The target was Huntingtin-interacting protein K.

Target sequence (possibly one domain of the protein): MSVIGDRRSREQKAKQEREKELAKVTIKKEDLELIMTEMEISRAAAERSLREHMGNVVEALITLTN

Starting nanobody (VHH), numbered sequentially along the chain: QVQLQESGGGLVQAGGSLRLSCAASGRTDDIFLMGWFRQAPGKEREFVAAVIWAKGITYYADSVKGRFTISRDNAKNTVFLQMNSLKPEDTAVYYCAGLFRSSSYSGRPYDLYWGKGTQVTVSS

A model of the two together, with the target as the first chain:
């Protein structure tokens, strides 16, 4: 295992840990439906945005408007 | 165009209260959401509270739940933030934000507007 390979493995593990934490965020159905409808985006995109904002609908809406 | 004008900021001792107001002018029939964000020096802007205009549904940051109350006056196109039990950590510039439905010719479903901000300083 090279030194370069070790750094890349740590970066991949950090990314996987972030994705694991985001997957734990609870998504309320009404919040998801609000974002999908109002921003005219897919369910997957709305879910990702809500999880990235830790379930905060308003932060998701603001970011998606930018 | 929409303009958002904040008022009510100031200096207050810890444990005190302030009430912020934000009045919308312009395309006020198109309000979808109005709310408050804040930014302290050297920190990222953070969400405080918001209300979905038509339904009156409110959202709060965990750090302000139980202390801050957002409300609106539909007739005056104004959103309020009642801030009770203020702490030094609440010191920031408070910004009003609004999502307004875009005109049919804009190509976007919503336009985002920000006020210029009002300073809130909570001394110990």

All structures and changes in binding described here came from computation, and none was measured.

F32L+L99I outperformed the starting nanobody in silico and became the parent. In CDR1, F32 had lain against target L34, E38 and L61, whereas the smaller leucine kept only E38. In CDR3, isoleucine at 99 retained target I62 and T65 and also reached L61. Binder L33 gained contact with target L61, and binder I52 with target L34. The hydrophobic surface vacated by the phenylalanine thus appeared to be covered by other side chains, although neither substitution could be credited alone.

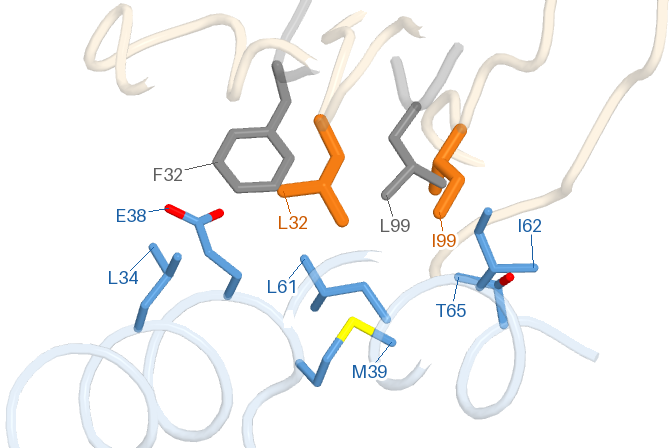
F32L and L99I near target L34, E38, L61, I62 and T65, with old side chains in gray, new ones in orange and target residues in blue. Dashes in these pictures mark polar contacts in a single prediction; the text goes by what most predictions agree on, which may be fewer bonds.

L112A, in CDR3, was predicted to be tolerated, with no clear change in binding, and the parent was kept. The leucine had rested on target I62, while alanine only grazed I62, T65 and N66. Binder W114 came into contact with I62 and may have compensated for the lost bulk.

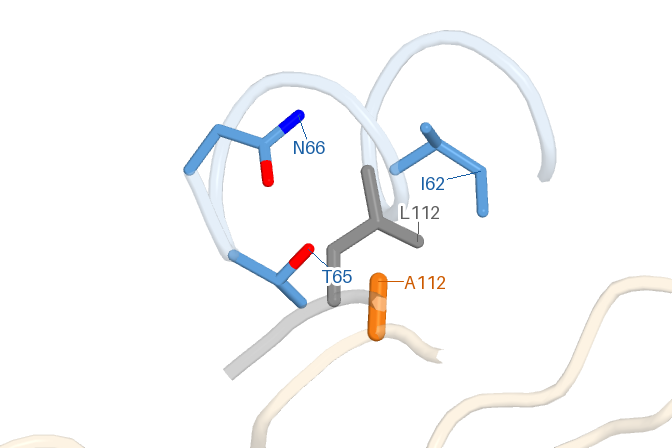
L112A beside target I62, T65 and N66.

A50I+I99V was predicted to weaken binding and was not retained. Binder position 50, in CDR2, met target V58 with either side chain. Valine at 99, one carbon shorter than isoleucine, kept target T65 but lost L61 and I62. New contacts from binder I52 to target E38 and binder Y110 to target T65 apparently did not offset this loss, though crowding at 50 may also have contributed.

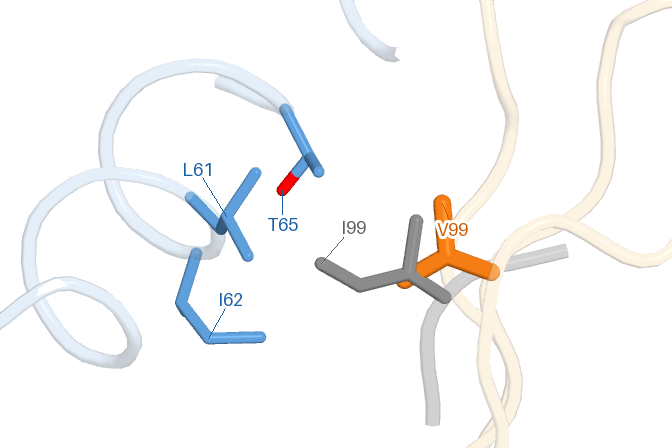
I99V with target L61, I62 and T65.

L32Y+I99L underperformed the parent in silico and was set aside. Tyrosine at 32 contacted target E38, as leucine had. Leucine at 99 held only target T65, and the contacts of binder L33 with target L61 and binder I52 with target L34 disappeared. Because leucine and isoleucine are isomers, the result hinted that branching mattered at 99, but the restored aromatic bulk at 32 was another possible cause.

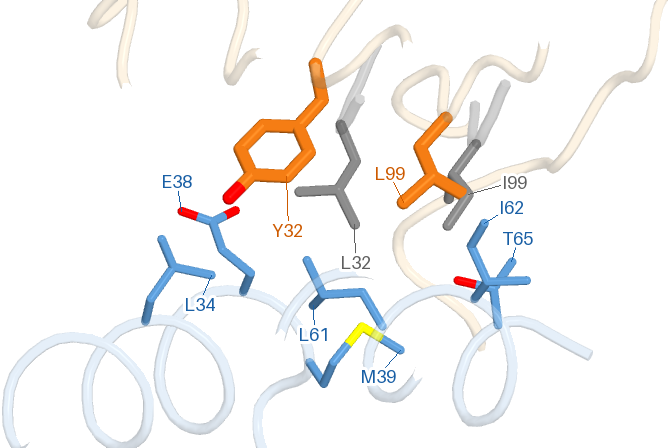
L32Y and I99L among target L34, E38, M39, L61, I62 and T65.

L32Y+Y59M was predicted to impair binding severely and was discarded. In the parent, binder L32 touched target E38, and the ring of Y59 in CDR2 lay against target V57 and V58. Flexible methionine may have been a poor replacement for that flat surface, but the design could not be placed reliably on the target, so its contacts were unknown.

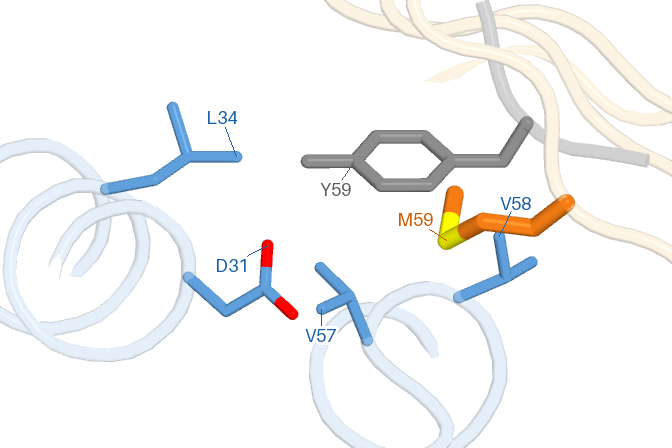
Y59M near target D31, L34, V57 and V58.

I52L+Y110Q left predicted binding essentially unchanged, and the parent stayed. Leucine at 52, in CDR2, preserved the contact with target L34. In CDR3, Y110 had only brushed target E38, M39 and T65, whereas glutamine hydrogen-bonded to the E38 backbone and leaned against M39. Binder R101 also formed a salt bridge with E38, while binder L33 lost target L61. These gains and losses may have cancelled.

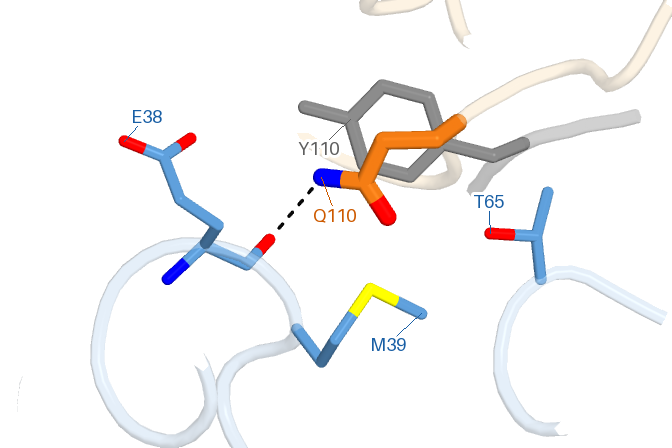
Y110Q beside target E38, M39 and T65.

Y59V+I99G fell far below the parent in silico and was dropped. It removed both the binder's ring against target V57 and V58 and its side chain against target L61, I62 and T65. No dependable pose emerged, plausibly because two hydrophobic supports were reduced at once.

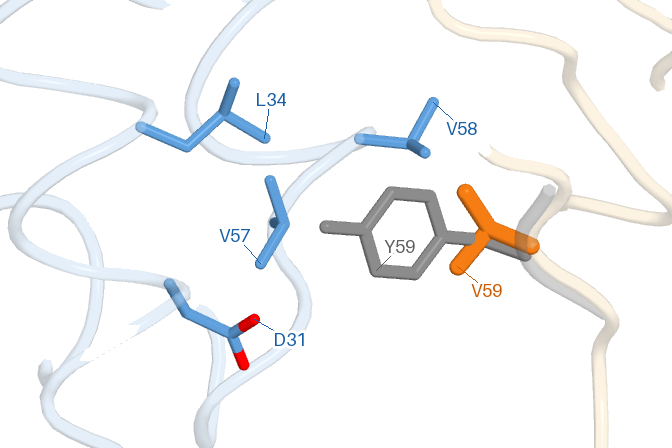
Y59V, overlaid on the parent's pose, with target D31, L34, V57 and V58.

L33R, in CDR1, was predicted to be highly damaging and was not kept. The leucine had contacted target L61, and the arginine design yielded no reliable complex. A long, charged side chain was probably hard to accommodate on this nonpolar surface, where it would shed water without an obvious partner.

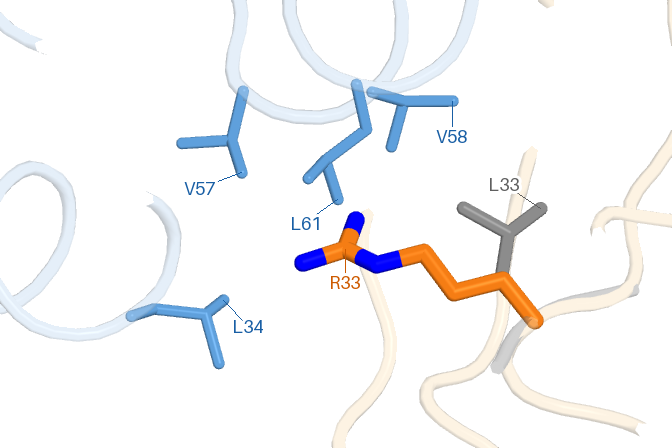
L33R, superimposed on the parent's pose, near target L34, V57, V58 and L61.

Y59G was predicted to weaken binding greatly, so the parent was unchanged. Glycine left no side chain to cover target V57 and V58, and the binding mode became uncertain. As a lone substitution, it showed that the prediction depended on Y59, probably through its ring, although added backbone flexibility could also have mattered.

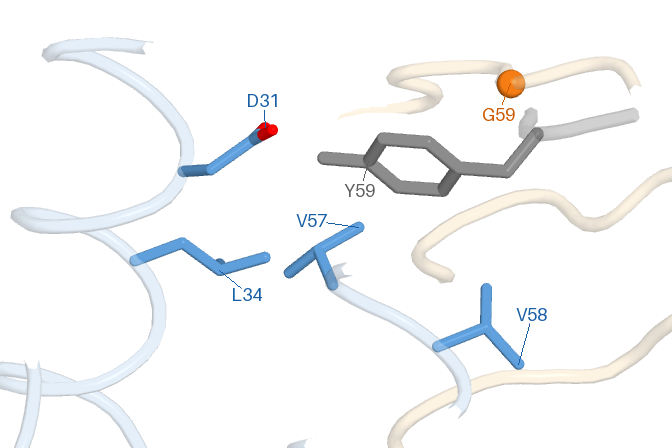
Y59G with target D31, L34, V57 and V58.

Y110H+D111S, both in CDR3, was predicted to improve binding and became the new parent. Histidine replaced the glancing contacts of Y110 with a hydrogen bond to the backbone of target E38 and contact with M39. D111 had made no stable contact, and serine lightly touched target T65. Binder L33 lost target L61. Glutamine at 110 had made the same interactions without a net benefit, so these did not fully explain the gain. Removing a negative charge near acidic target residues may have helped, but the substitutions were not tested separately.

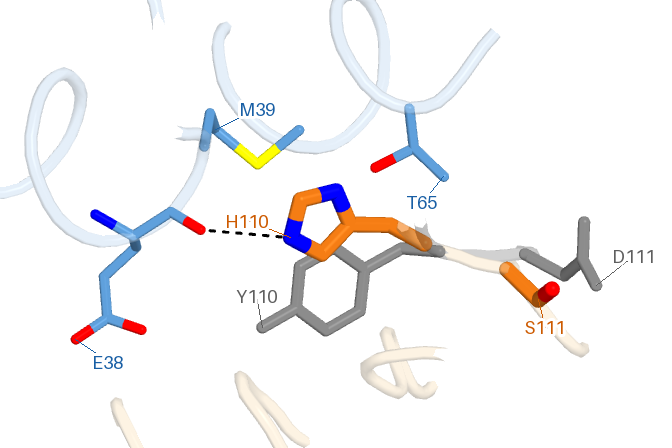
Y110H and D111S beside target E38, M39 and T65.

I52T+Y59H underperformed the new parent by a wide margin in silico and was rejected. Binder I52 had contacted target L34, and Y59 had covered target V57 and V58 while hydrogen-bonding to D31. Both replacements were smaller and more polar, probably a poor match for this largely hydrophobic patch. No trustworthy pose was obtained.

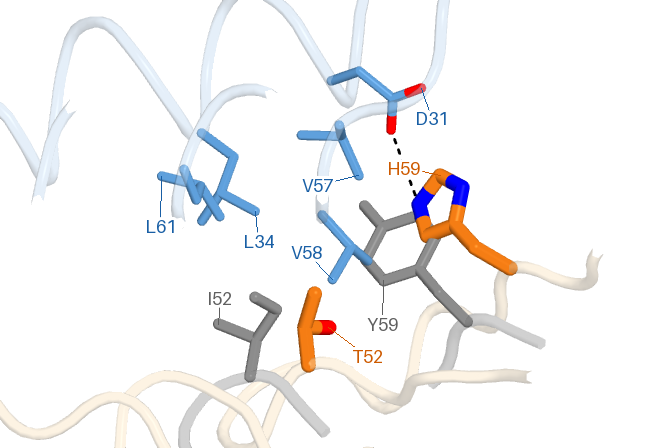
I52T and Y59H near target D31, L34, V57, V58 and L61.

L32F+R101H was predicted to be roughly neutral and was not carried forward. Phenylalanine at 32 regained target L34 and L61 alongside E38. In CDR3, R101 had formed salt bridges with target E38 and E40, whereas histidine, shorter and mostly uncharged, scarcely reached E38. Binder H110 gained a hydrogen bond to E38 but lost target M39, and framework F47 met target E59. Added packing may have balanced the lost charge pairing.

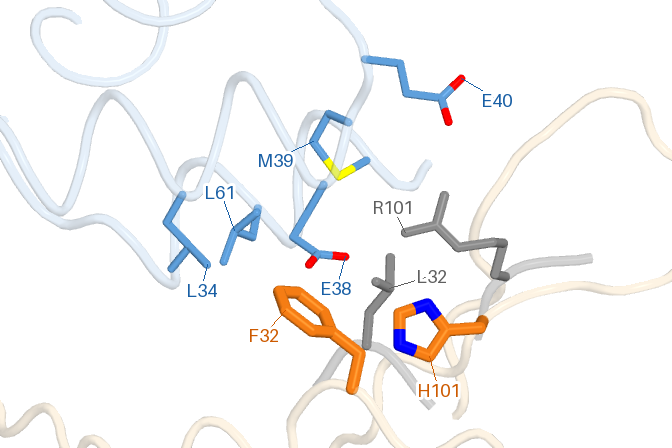
L32F and R101H with target L34, E38, M39, E40 and L61.

A50V was predicted to impair binding strongly and was abandoned. Valine contacted target V58 as alanine had, but binder L33 and framework F37 both lost V58. Binder L33 instead met target L61, and binder Y59 gained target L34. The extra bulk seemed to displace V58 from its neighbours. This agreed in direction with the earlier design containing A50I, although the contacts did not explain why valine fared so poorly.

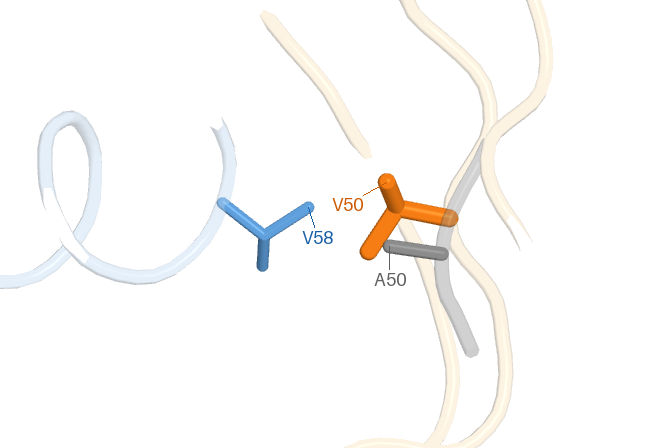
A50V facing target V58.

I99H+R101H was predicted to be very damaging, and the parent was retained. Histidine at 99 contacted target M39 and T65 but left L61 and I62, while histidine at 101 gave up the salt bridges to target E38 and E40. Binder L33 shifted from target V58 to L61, binder Y59 gained target L34, and binder L112 lost target T65. Since R101H had been tolerated alongside L32F, the polar ring at 99 was the likelier cause.

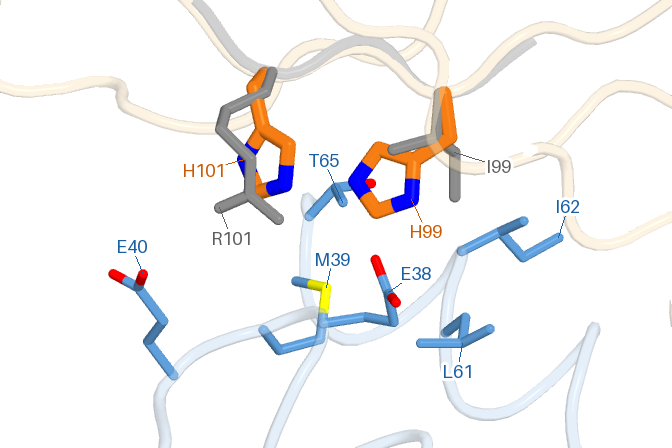
I99H and R101H among target E38, M39, E40, L61, I62 and T65.

I57E+I99V underperformed in silico and was not adopted. In CDR2, I57 had only skimmed target L34, and glutamate found no lasting partner. Valine at 99 lost target L61 and touched I62 and T65 only lightly. Binder F37 lost target V58 and binder L112 lost T65, despite new contacts from binder L33 to target L61 and binder F47 to target E59. Valine again appeared too short, though the added negative charge could have shared responsibility.

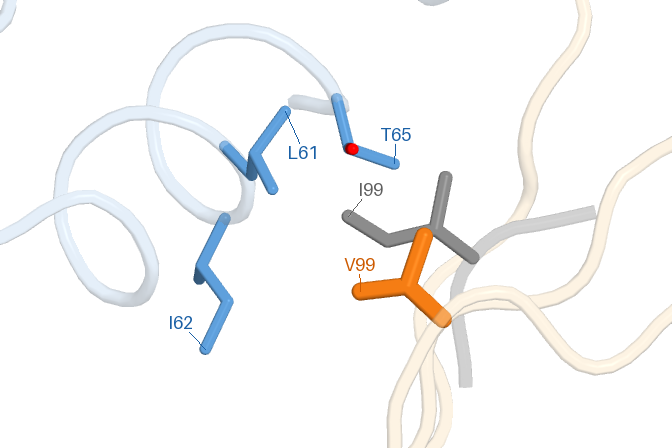
I99V beside target L61, I62 and T65.

I52Y was predicted to strengthen binding and was carried forward. Tyrosine kept the isoleucine's contact with target L34 and extended to E38, both resting against it and forming a hydrogen bond. Binder F47 gained target E59, while binder Y59 lost its hydrogen bond to target D31. A ring with a polar tip probably suited this boundary between nonpolar and acidic surface.

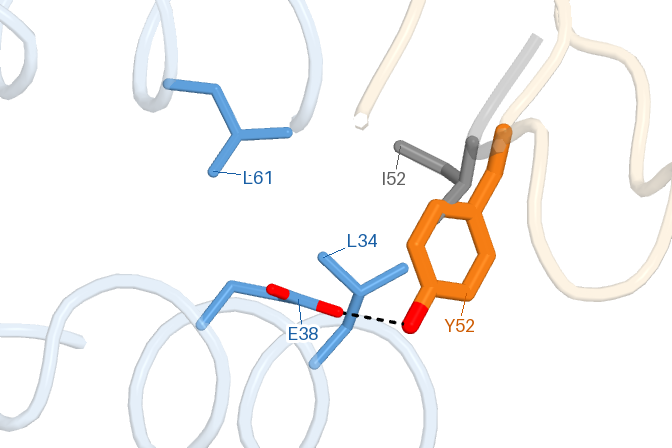
I52Y with target L34, E38 and L61.

The best design overall carried F32L+I52Y+L99I+Y110H+D111S. It far outperformed the starting nanobody in silico, and its interface was predicted with moderate confidence.

Final sequence: QVQLQESGGGLVQAGGSLRLSCAASGRTDDILLMGWFRQAPGKEREFVAAVYWAKGITYYADSVKGRFTISRDNAKNTVFLQMNSLKPEDTAVYYCAGIFRSSSYSGRPHSLYWGKGTQVTVSS

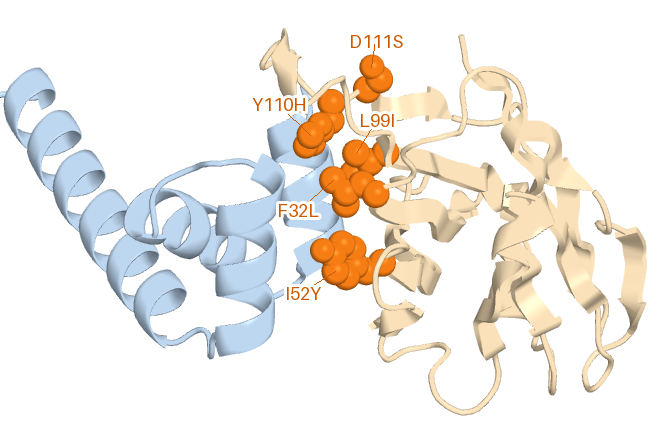
The final complex, with the target in pale blue, the binder in pale orange and side chains that differ from the start as orange spheres.

The predictions favored a close hydrophobic fit to the target's helical V57, V58, L61 and I62. Around V58, this meant tyrosine at binder position 59, leucine at 33 and a small alanine at 50, supported by framework F37 and F47, which were never varied. Isoleucine was preferred at 99 to reach target L61 and I62, although it was never changed alone. Towards target L34, E38 and M39, the predictions favored side chains combining packing with hydrogen bonding: tyrosine at binder position 52, and histidine at 110 together with serine at 111. Binder R101 paired with target E38 but could be replaced when L32F accompanied the change, and positions 32 and 112 allowed some latitude. The predictions argued against replacing Y59, enlarging A50, placing arginine at 33, or putting a shorter or polar side chain at 99.